A loop phenylalanine stands out in the binding site of the target, a DUF4333 domain-containing protein from Helicobacter, where it lies alongside hydrophobic helix and strand surfaces and several aspartates. The binder is a 126-residue nanobody. All structures and binding effects described here are computed predictions, not measurements.

Target sequence: MKKLGAFVMSVVVTGMLSGCFDSTPSCDNKVITQHLNDVLTELYKNVATFSLSEYKTERVDDNAKKVTCQAKISVTAFGQTNTDILRYTAQNTGKDIEVEILDD

Starting nanobody: EVQLVESGGGVVQPGGSLRLSCAASGFTISSSYMYWYRQAAGIERELIASINPDGNTYYVKSVKGRFTISRDNSENTMYLQMNSLRAEDTGLYYCAKPRSKSFLLPLLFPERNFYWGQGTLVTVSS

Here is the predicted structure of the unmutated complex.
């Protein structure tokens, strides 16, 4: 079966699970957002560059520790710069944070 | 129904020229970003050129100065003039139209975010 939502990545967040903190990630967590930008930049360095801002929570599922997010993304590609919306999820799996970019 | 039909491919010697055509139907070509991609055997499709609704063009470094994208709005047709052809230009050439207004999604997920033509084969050999 083909996977949908092709971009899945894991971010190890040292110290986030210590003490009484074992929670649903925030959309603007800097470790997550920096990793997302770094992965996109490395994968597309010959075609595009990206800048993320203006994070927005669409949906929270605290049982799954999963948040669905939007971010404003500035895309420089094909000789031009445009803004668009990047949709992604971040899920605390207990060992790491799994981030998936949505194709919709 | 959006359709794209490429033509003009063929066999040419190094240093030669070809002009590819992309006949469009189901939309007005001047109202859309339009793209040329190519695919060498065993490799993913790669962007080579684009033209936006305002007529501004973009070319990747490997073809810039040799290829020229243009369109004829009265014929609803886009062209790719290819000059000074090299062996590494051999491949299947596709025109493509974005399926939505998103600038991001065709970049990240090209297979499902473009309408594609069938492709036209260009072979550069002596």
């Amino acid at each position: 079966m083909k996977k949908l939502g092709a971009f899945v990545m894991s971010v190890v967040v040292t110290g986030m699970l210590s003490g009484c903190f074992d929670s649903t990630p925030s959309c603007d967590n800097k470790v997550i957002t920096q990793h997302l930008n770094d992965v996109l930049t490395e994968l597309y360095k010959n075609v595009a560059t990206f800048s993320l801002s203006e994070y927005k929570t669409e949906r929270v599922d605290d049982n799954a520790k999963k948040v669905t997010c939007q971010a404003k993304i500035s895309v420089t590609a094909f000789g031009q710069t445009n803004t668009d919306i990047l949709r992604y999820t971040a899920q605390n799996t207990g060992k790491d944070i799994e981030v998936e970019i949505l194709d919709d | 129904e959006v359709q794209l039909v490429e033509s003009g491919g063929g066999v040419v010697q190094p240093g030669g020229s070809l002009r590819l055509s992309c006949a469009a139907s189901g939309f007005t070509i001047s109202s859309s970003y339009m793209y040329w991609y190519r695919q060498a055997a065993g490799i993913e499709r790669e962007l080579i050129a684009s033209i936006n609704p305002d007529g501004n063009t973009y070319y990747v470094k490997s073809v810039k100065g040799r290829f020229t994208i243009s369109r004829d709005n009265s014929e609803n047709t886009m062209y790719l003039q290819m000059n000074s052809l090299r062996a590494e230009d051999t491949g299947l050439y596709y025109c493509a139209k974005p399926r939505s207004k998103s600038f991001l999604l065709p970049l990240l997920f090209p297979e499902r975010n473009f309408y594609w033509g069938q492709g036209t084969l260009v072979t550069v050999s002596s």

Numbering runs sequentially along each chain, without an antibody scheme. Initially, nanobody Y35, L47, Y58 and F103 surround that phenylalanine, target F78, while CDR3 extends across target Y44, D84 and D103. Each variant mutates the reference, meaning the best nanobody so far, and replaces it only by improving on it.

## Variant 1: L108->H

With L108->H in CDR3, predicted affinity worsens. The leucine rests against target F7, L40, Y44 and F50, and its backbone hydrogen-bonds to Y44. The variant has no reliable pose, but a polar imidazole plausibly suits this greasy surface poorly.

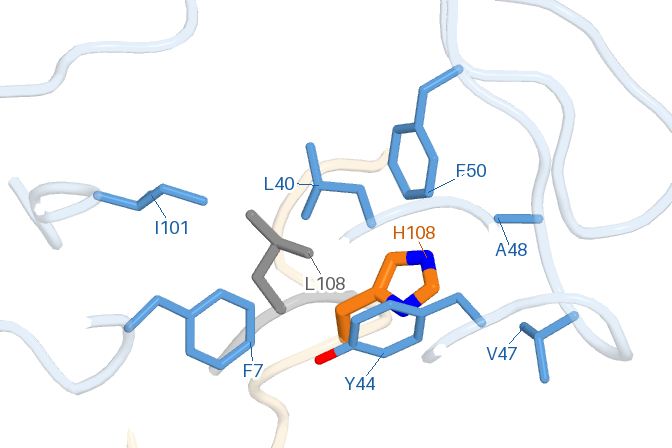
L108->H overlaid on the reference pose, with the old side chain gray, the new one orange and target residues, including L40 and Y44, blue. Dashes in these pictures mark polar contacts in a single prediction; the text goes by what most predictions agree on, which may be fewer bonds.

## Variant 2: L108->F

The nanobody carrying L108->F is predicted to underperform the reference. It cannot be placed confidently either. Since phenylalanine is hydrophobic, the surface around target L40 and Y44 may prefer leucine's branched shape to a flat ring.

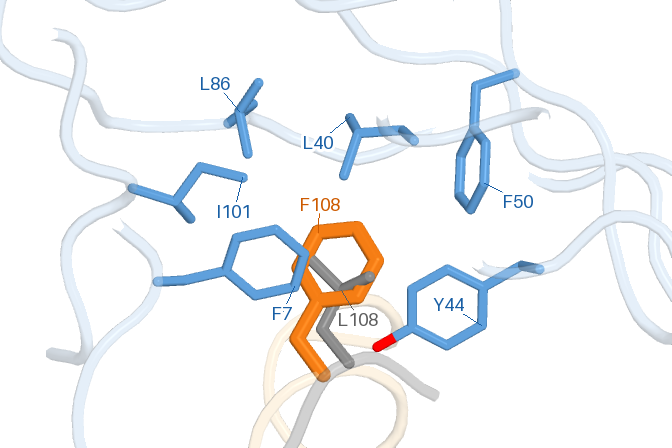
L108->F beside target F7, L40, Y44 and F50.

## Variant 3: S102->Y

If S102->Y is tested, it is expected to fall behind the reference. This CDR3 serine hydrogen-bonds to target D84. Tyrosine holds its hydroxyl much farther out and may not fit, though its pose is uncertain.

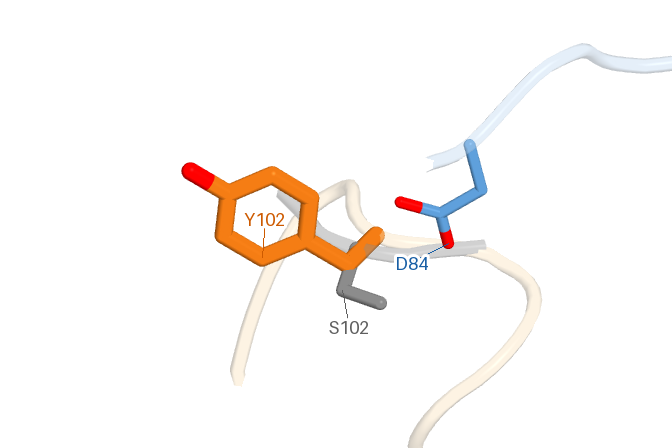
S102->Y beside target D84.

## Variant 4: F103->W

The F103->W mutant is predicted to bind less avidly than the reference. This CDR3 phenylalanine nestles among target V75, A77, F78 and N82, with a backbone hydrogen bond to D84. Indole may be too bulky, but no dependable structure confirms this.

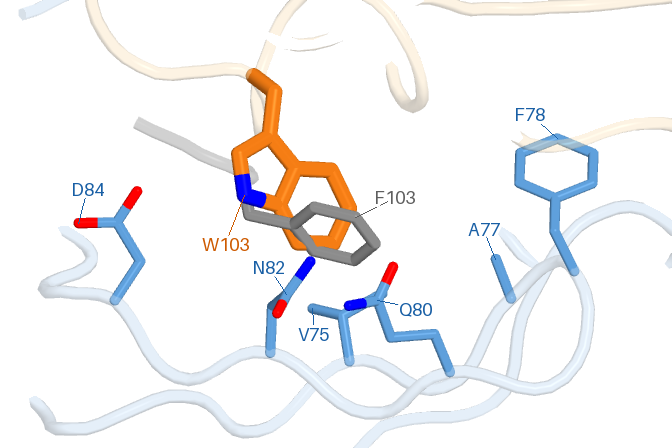
F103->W among target V75, A77, F78 and N82.

## Variant 5: L107->W

With L107->W in CDR3, modelled association deteriorates. The leucine leans on target F50, whereas the tryptophan's placement is unresolved. A large, rigid ring may disturb the seating of the loop.

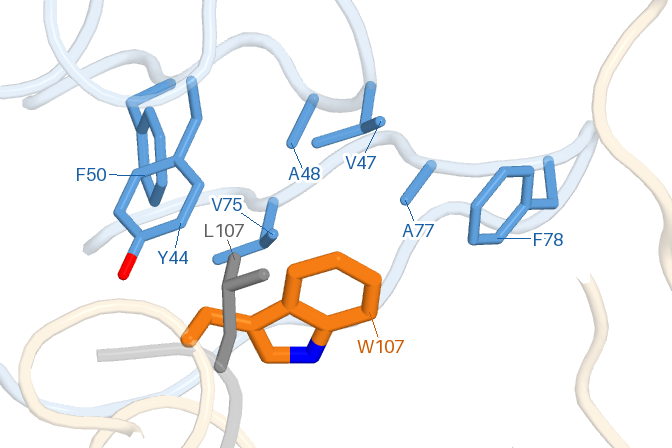
L107->W near target Y44, V47 and F50.

## Variant 6: L104->V

For L104->V in CDR3, predicted affinity improves greatly. Leucine contacts target F50, I73, D84 and L86; valine instead meets V75, N82 and D84, and its backbone hydrogen bond moves from target D84 to Y44.

Neighbouring nanobody residues adjust. The F103 backbone switches from target D84 to N82, S102 also meets target N82, and L107 reaches target V47, while L108 gives up target F50 and its bond to Y44. The shorter, beta-branched side chain apparently lets the loop settle differently. This variant becomes the reference.

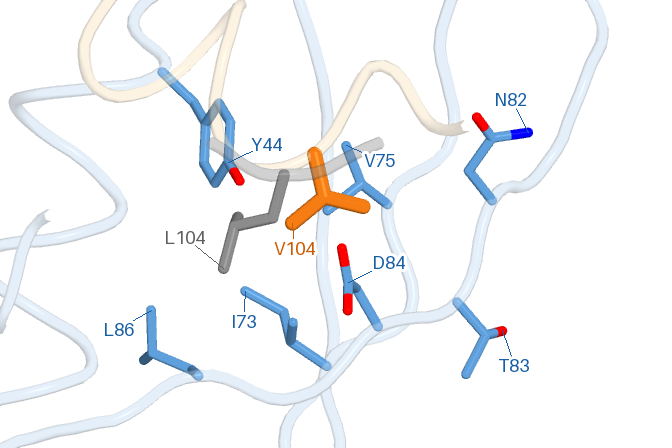
L104->V among target Y44, V75, N82 and D84.

## Variant 7: S50->M and S100->R

Carrying S50->M and S100->R, the nanobody outperforms the reference in computed binding. In CDR2, methionine lies against target F78, which serine only grazes. In CDR3, arginine forms a salt bridge to target D103 from a previously unengaged position. Either could account for the gain, and both are carried forward.

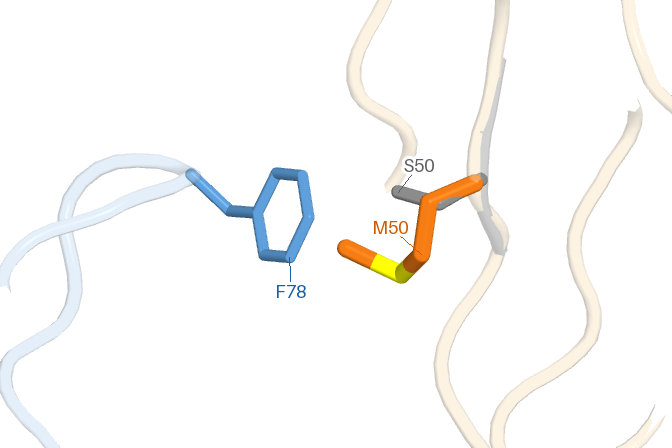
S50->M beside target F78, with the earlier nanobody overlaid on the new pose.

## Variant 8: M50->W and F103->Y

If M50->W and F103->Y are tested together, they are expected to come out far behind the reference. Both original residues touch target F78, and the variant yields no trustworthy pose. Crowding around that ring is plausible, but neither mutation is isolated.

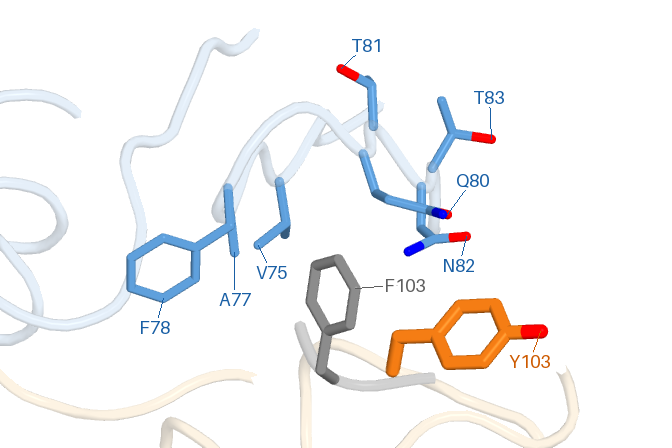
F103->Y near target V75, F78 and N82.

## Variant 9: L105->K

The L105->K mutant is predicted to bind more avidly and becomes the reference. This CDR3 leucine merely brushes target D103, and lysine only skirts target D84, I85 and D104, while nanobody S102 loses its hydrogen bond to target D84. Direct contacts do not explain the gain; longer-range attraction to the aspartates might.

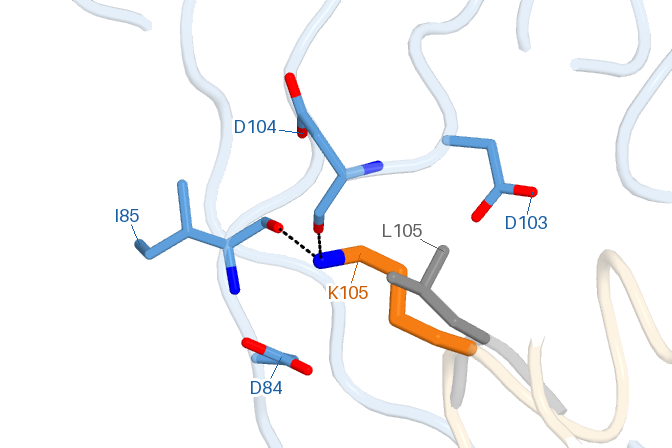
L105->K near target D84, I85, D103 and D104.

## Variant 10: R100->N

With R100->N, predicted association weakens. In the current reference the arginine only grazes target D103 and D104, and asparagine finds no lasting partner. Positive charge near this acidic loop may help even without a persistent salt bridge.

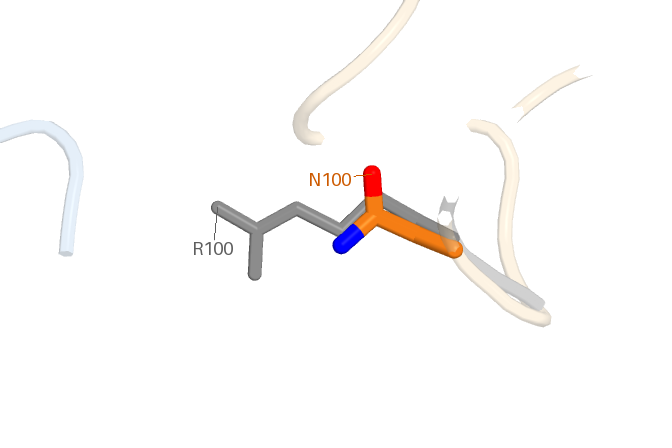
R100->N, with the reference overlaid on the new pose and no target residue close enough to draw.

## Variant 11: Y58->N and F109->M

For Y58->N with F109->M, predicted affinity worsens sharply. In CDR2, asparagine keeps contact with target F78 and adds a hydrogen bond to its backbone. In CDR3, methionine retains target D103 but loses I101. Despite gains elsewhere, including nanobody V60 reaching target F78, nanobody Y35 and F103 leave that ring. Lost hydrophobic packing may outweigh the additions, although the mutations cannot be judged separately.

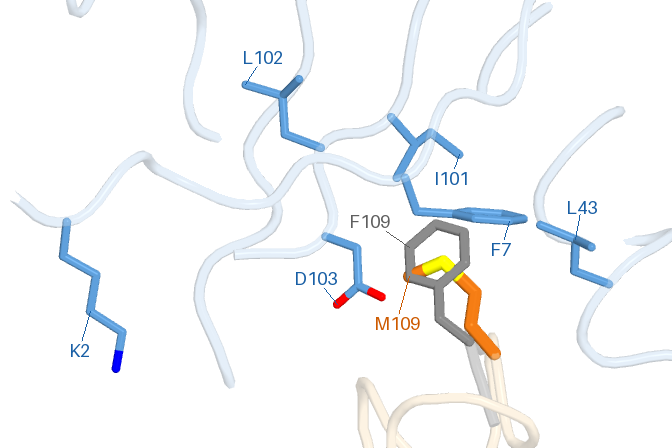
F109->M near target I101 and D103.

## Variant 12: F103->W and K105->G

The nanobody carrying F103->W and K105->G falls far short of the reference in predicted binding. Its pose is indeterminate. Extra bulk beside target V75 and A77, lost charge near target D84 and glycine's flexibility could each contribute.

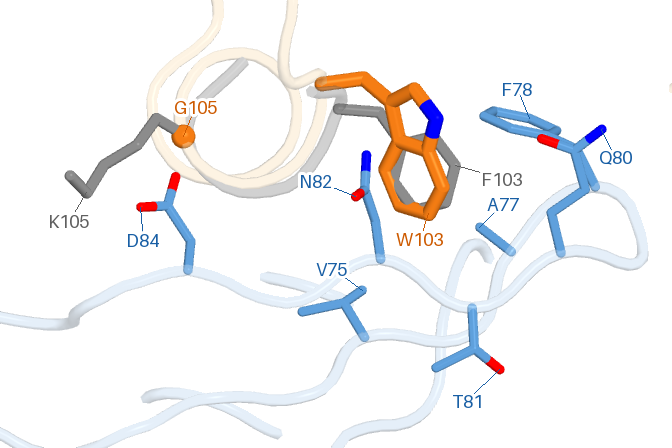
F103->W and K105->G near target V75, F78 and D84.

## Variant 13: V104->A and K105->L

If tested, V104->A with K105->L is expected to trail the reference badly. Alanine keeps the backbone bond to target Y44 and contact with V75 and N82, but loses D84, which the leucine now touches. Nanobody R100 and S102 gain polar bonds to target D84 and T83, while nanobody L47, F103 and L107 lose target V47, F78 and Y44, respectively. Looser packing and lost charge may both matter.

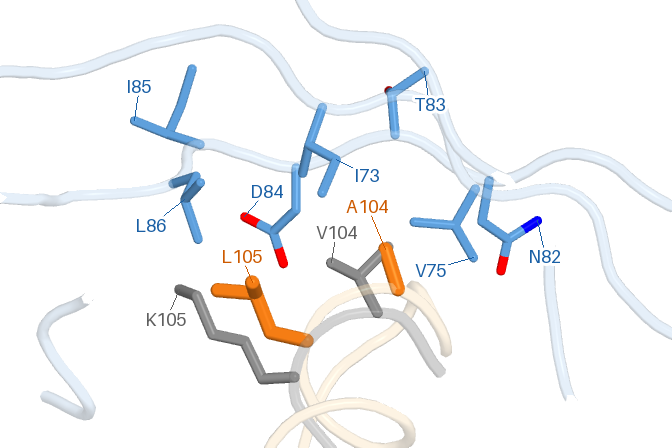
V104->A and K105->L near target V75, N82 and D84.

## Variant 14: F103->W

The F103->W mutant of the current reference is predicted to bind far less avidly. Tryptophan touches the same target residues as phenylalanine, plus T76, but the backbone hydrogen bond to target N82 disappears, as does that residue's contact with nanobody S102. The larger ring seemingly unsettles the loop along the strand.

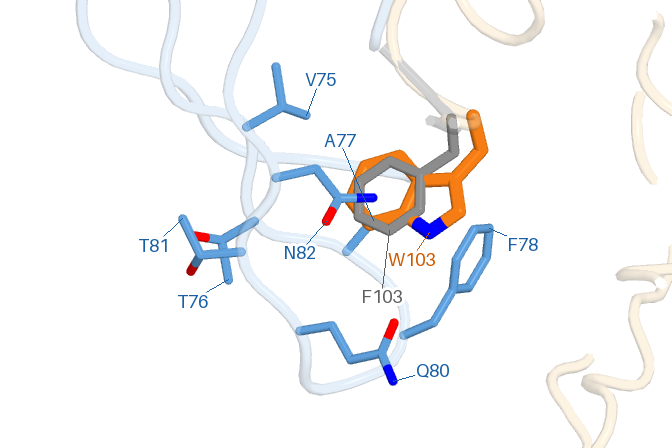
F103->W among target V75, T76, F78 and N82.

## Variant 15: K105->S

With K105->S, computed association deteriorates markedly. Lysine's glancing approach to target D84, I85 and D104 gives way to no stable contact. So small a change hardly explains the loss, which again suggests a role for charge.

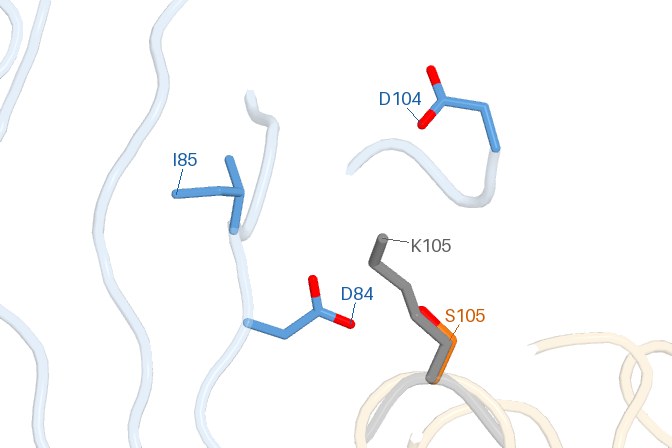
K105->S near target D84, I85 and D104.

## Variant 16: F109->K and N113->R

For F109->K with N113->R, both in CDR3, predicted affinity drops steeply. The phenylalanine covers target I101 and D103, and the asparagine hydrogen-bonds to that aspartate. No reliable pose emerges, but added positive charge apparently cannot replace these specific interactions.

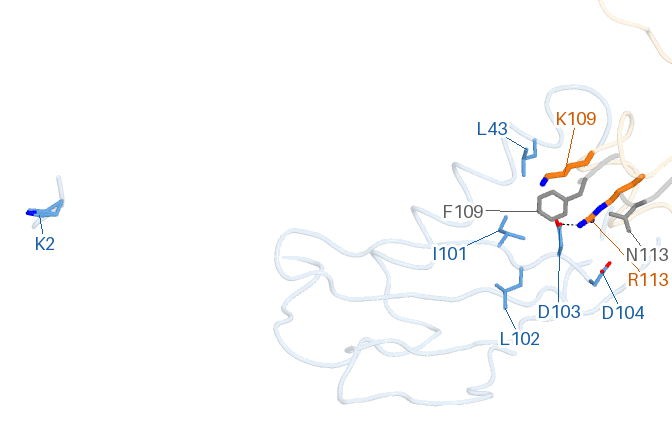
F109->K and N113->R near target I101, D103 and D104.

## Variant 17: F103->W and N113->H

Carrying F103->W and N113->H, the nanobody greatly underperforms the reference in modelled binding. Histidine preserves the hydrogen bond to target D103 and adds packing there. Tryptophan loses target F78 and the backbone bond to N82, which nanobody S102 also leaves. Because F103->W alone is very costly, the histidine's effect remains unknown.

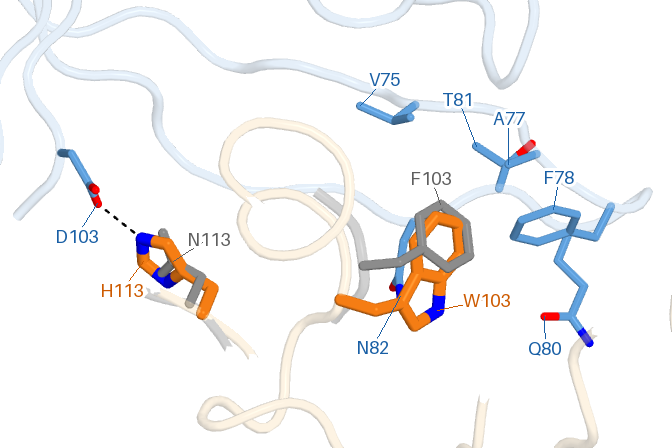
F103->W and N113->H near target F78, N82 and D103.

## Variant 18: Y58->R and N113->E

If Y58->R and N113->E are tested together, they are expected to land far behind the reference. Arginine keeps target F78 and adds V47, while glutamate loses the bond to target D103, plausibly through charge repulsion. The pose shifts, with nanobody Y33 and N52 replacing Y35 and L47 against target F78. Either mutation may be responsible.

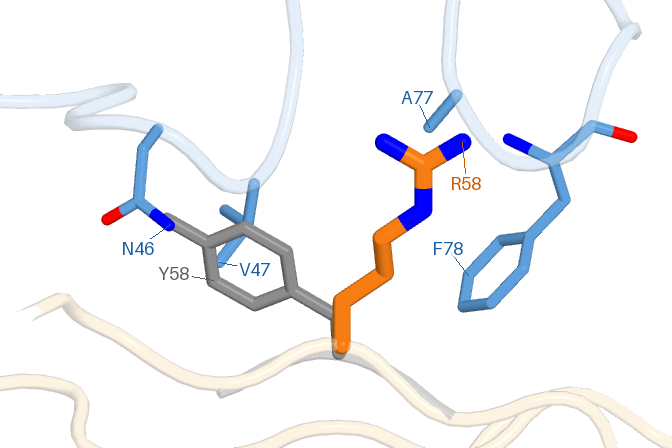
Y58->R near target V47 and F78, with the reference overlaid on the new pose.

## What the target asks of a binder

The best design is variant 9, which combines S50->M, S100->R, L104->V and L105->K. It has a confidently modelled interface and is predicted to bind far better than the starting nanobody.

Final nanobody: EVQLVESGGGVVQPGGSLRLSCAASGFTISSSYMYWYRQAAGIERELIAMINPDGNTYYVKSVKGRFTISRDNSENTMYLQMNSLRAEDTGLYYCAKPRRKSFVKPLLFPERNFYWGQGTLVTVSS

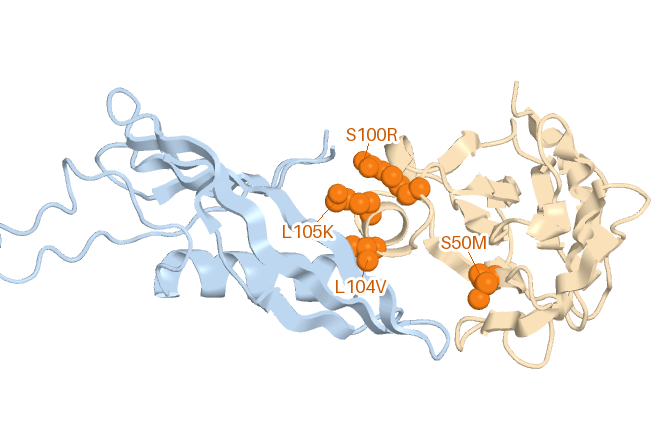
The final complex, with the target pale blue, the nanobody pale orange and side chains that differ from the start as orange spheres.

The predictions favor enclosing target F78 with aromatic and aliphatic side chains, here nanobody Y35, L47, M50, Y58, F103 and L107. In CDR3 they favor phenylalanine at 103 and valine at 104, whose backbones bond to target N82 and Y44, and leucines at 107 and 108 against the helix bearing target Y44. Nanobody F109 covers target I101, while nanobody Y33 and N113 hydrogen-bond to target Q80 and D103, although no variant isolates these roles.

At the rim, the predictions prefer basic residues at nanobody positions 100 and 105, near the target's aspartates. They disfavor removing those charges, placing tryptophan at 103 or 107, or introducing rings at 102 or 108. Paired mutations suggest, less firmly, avoiding charged residues at 109 and 113.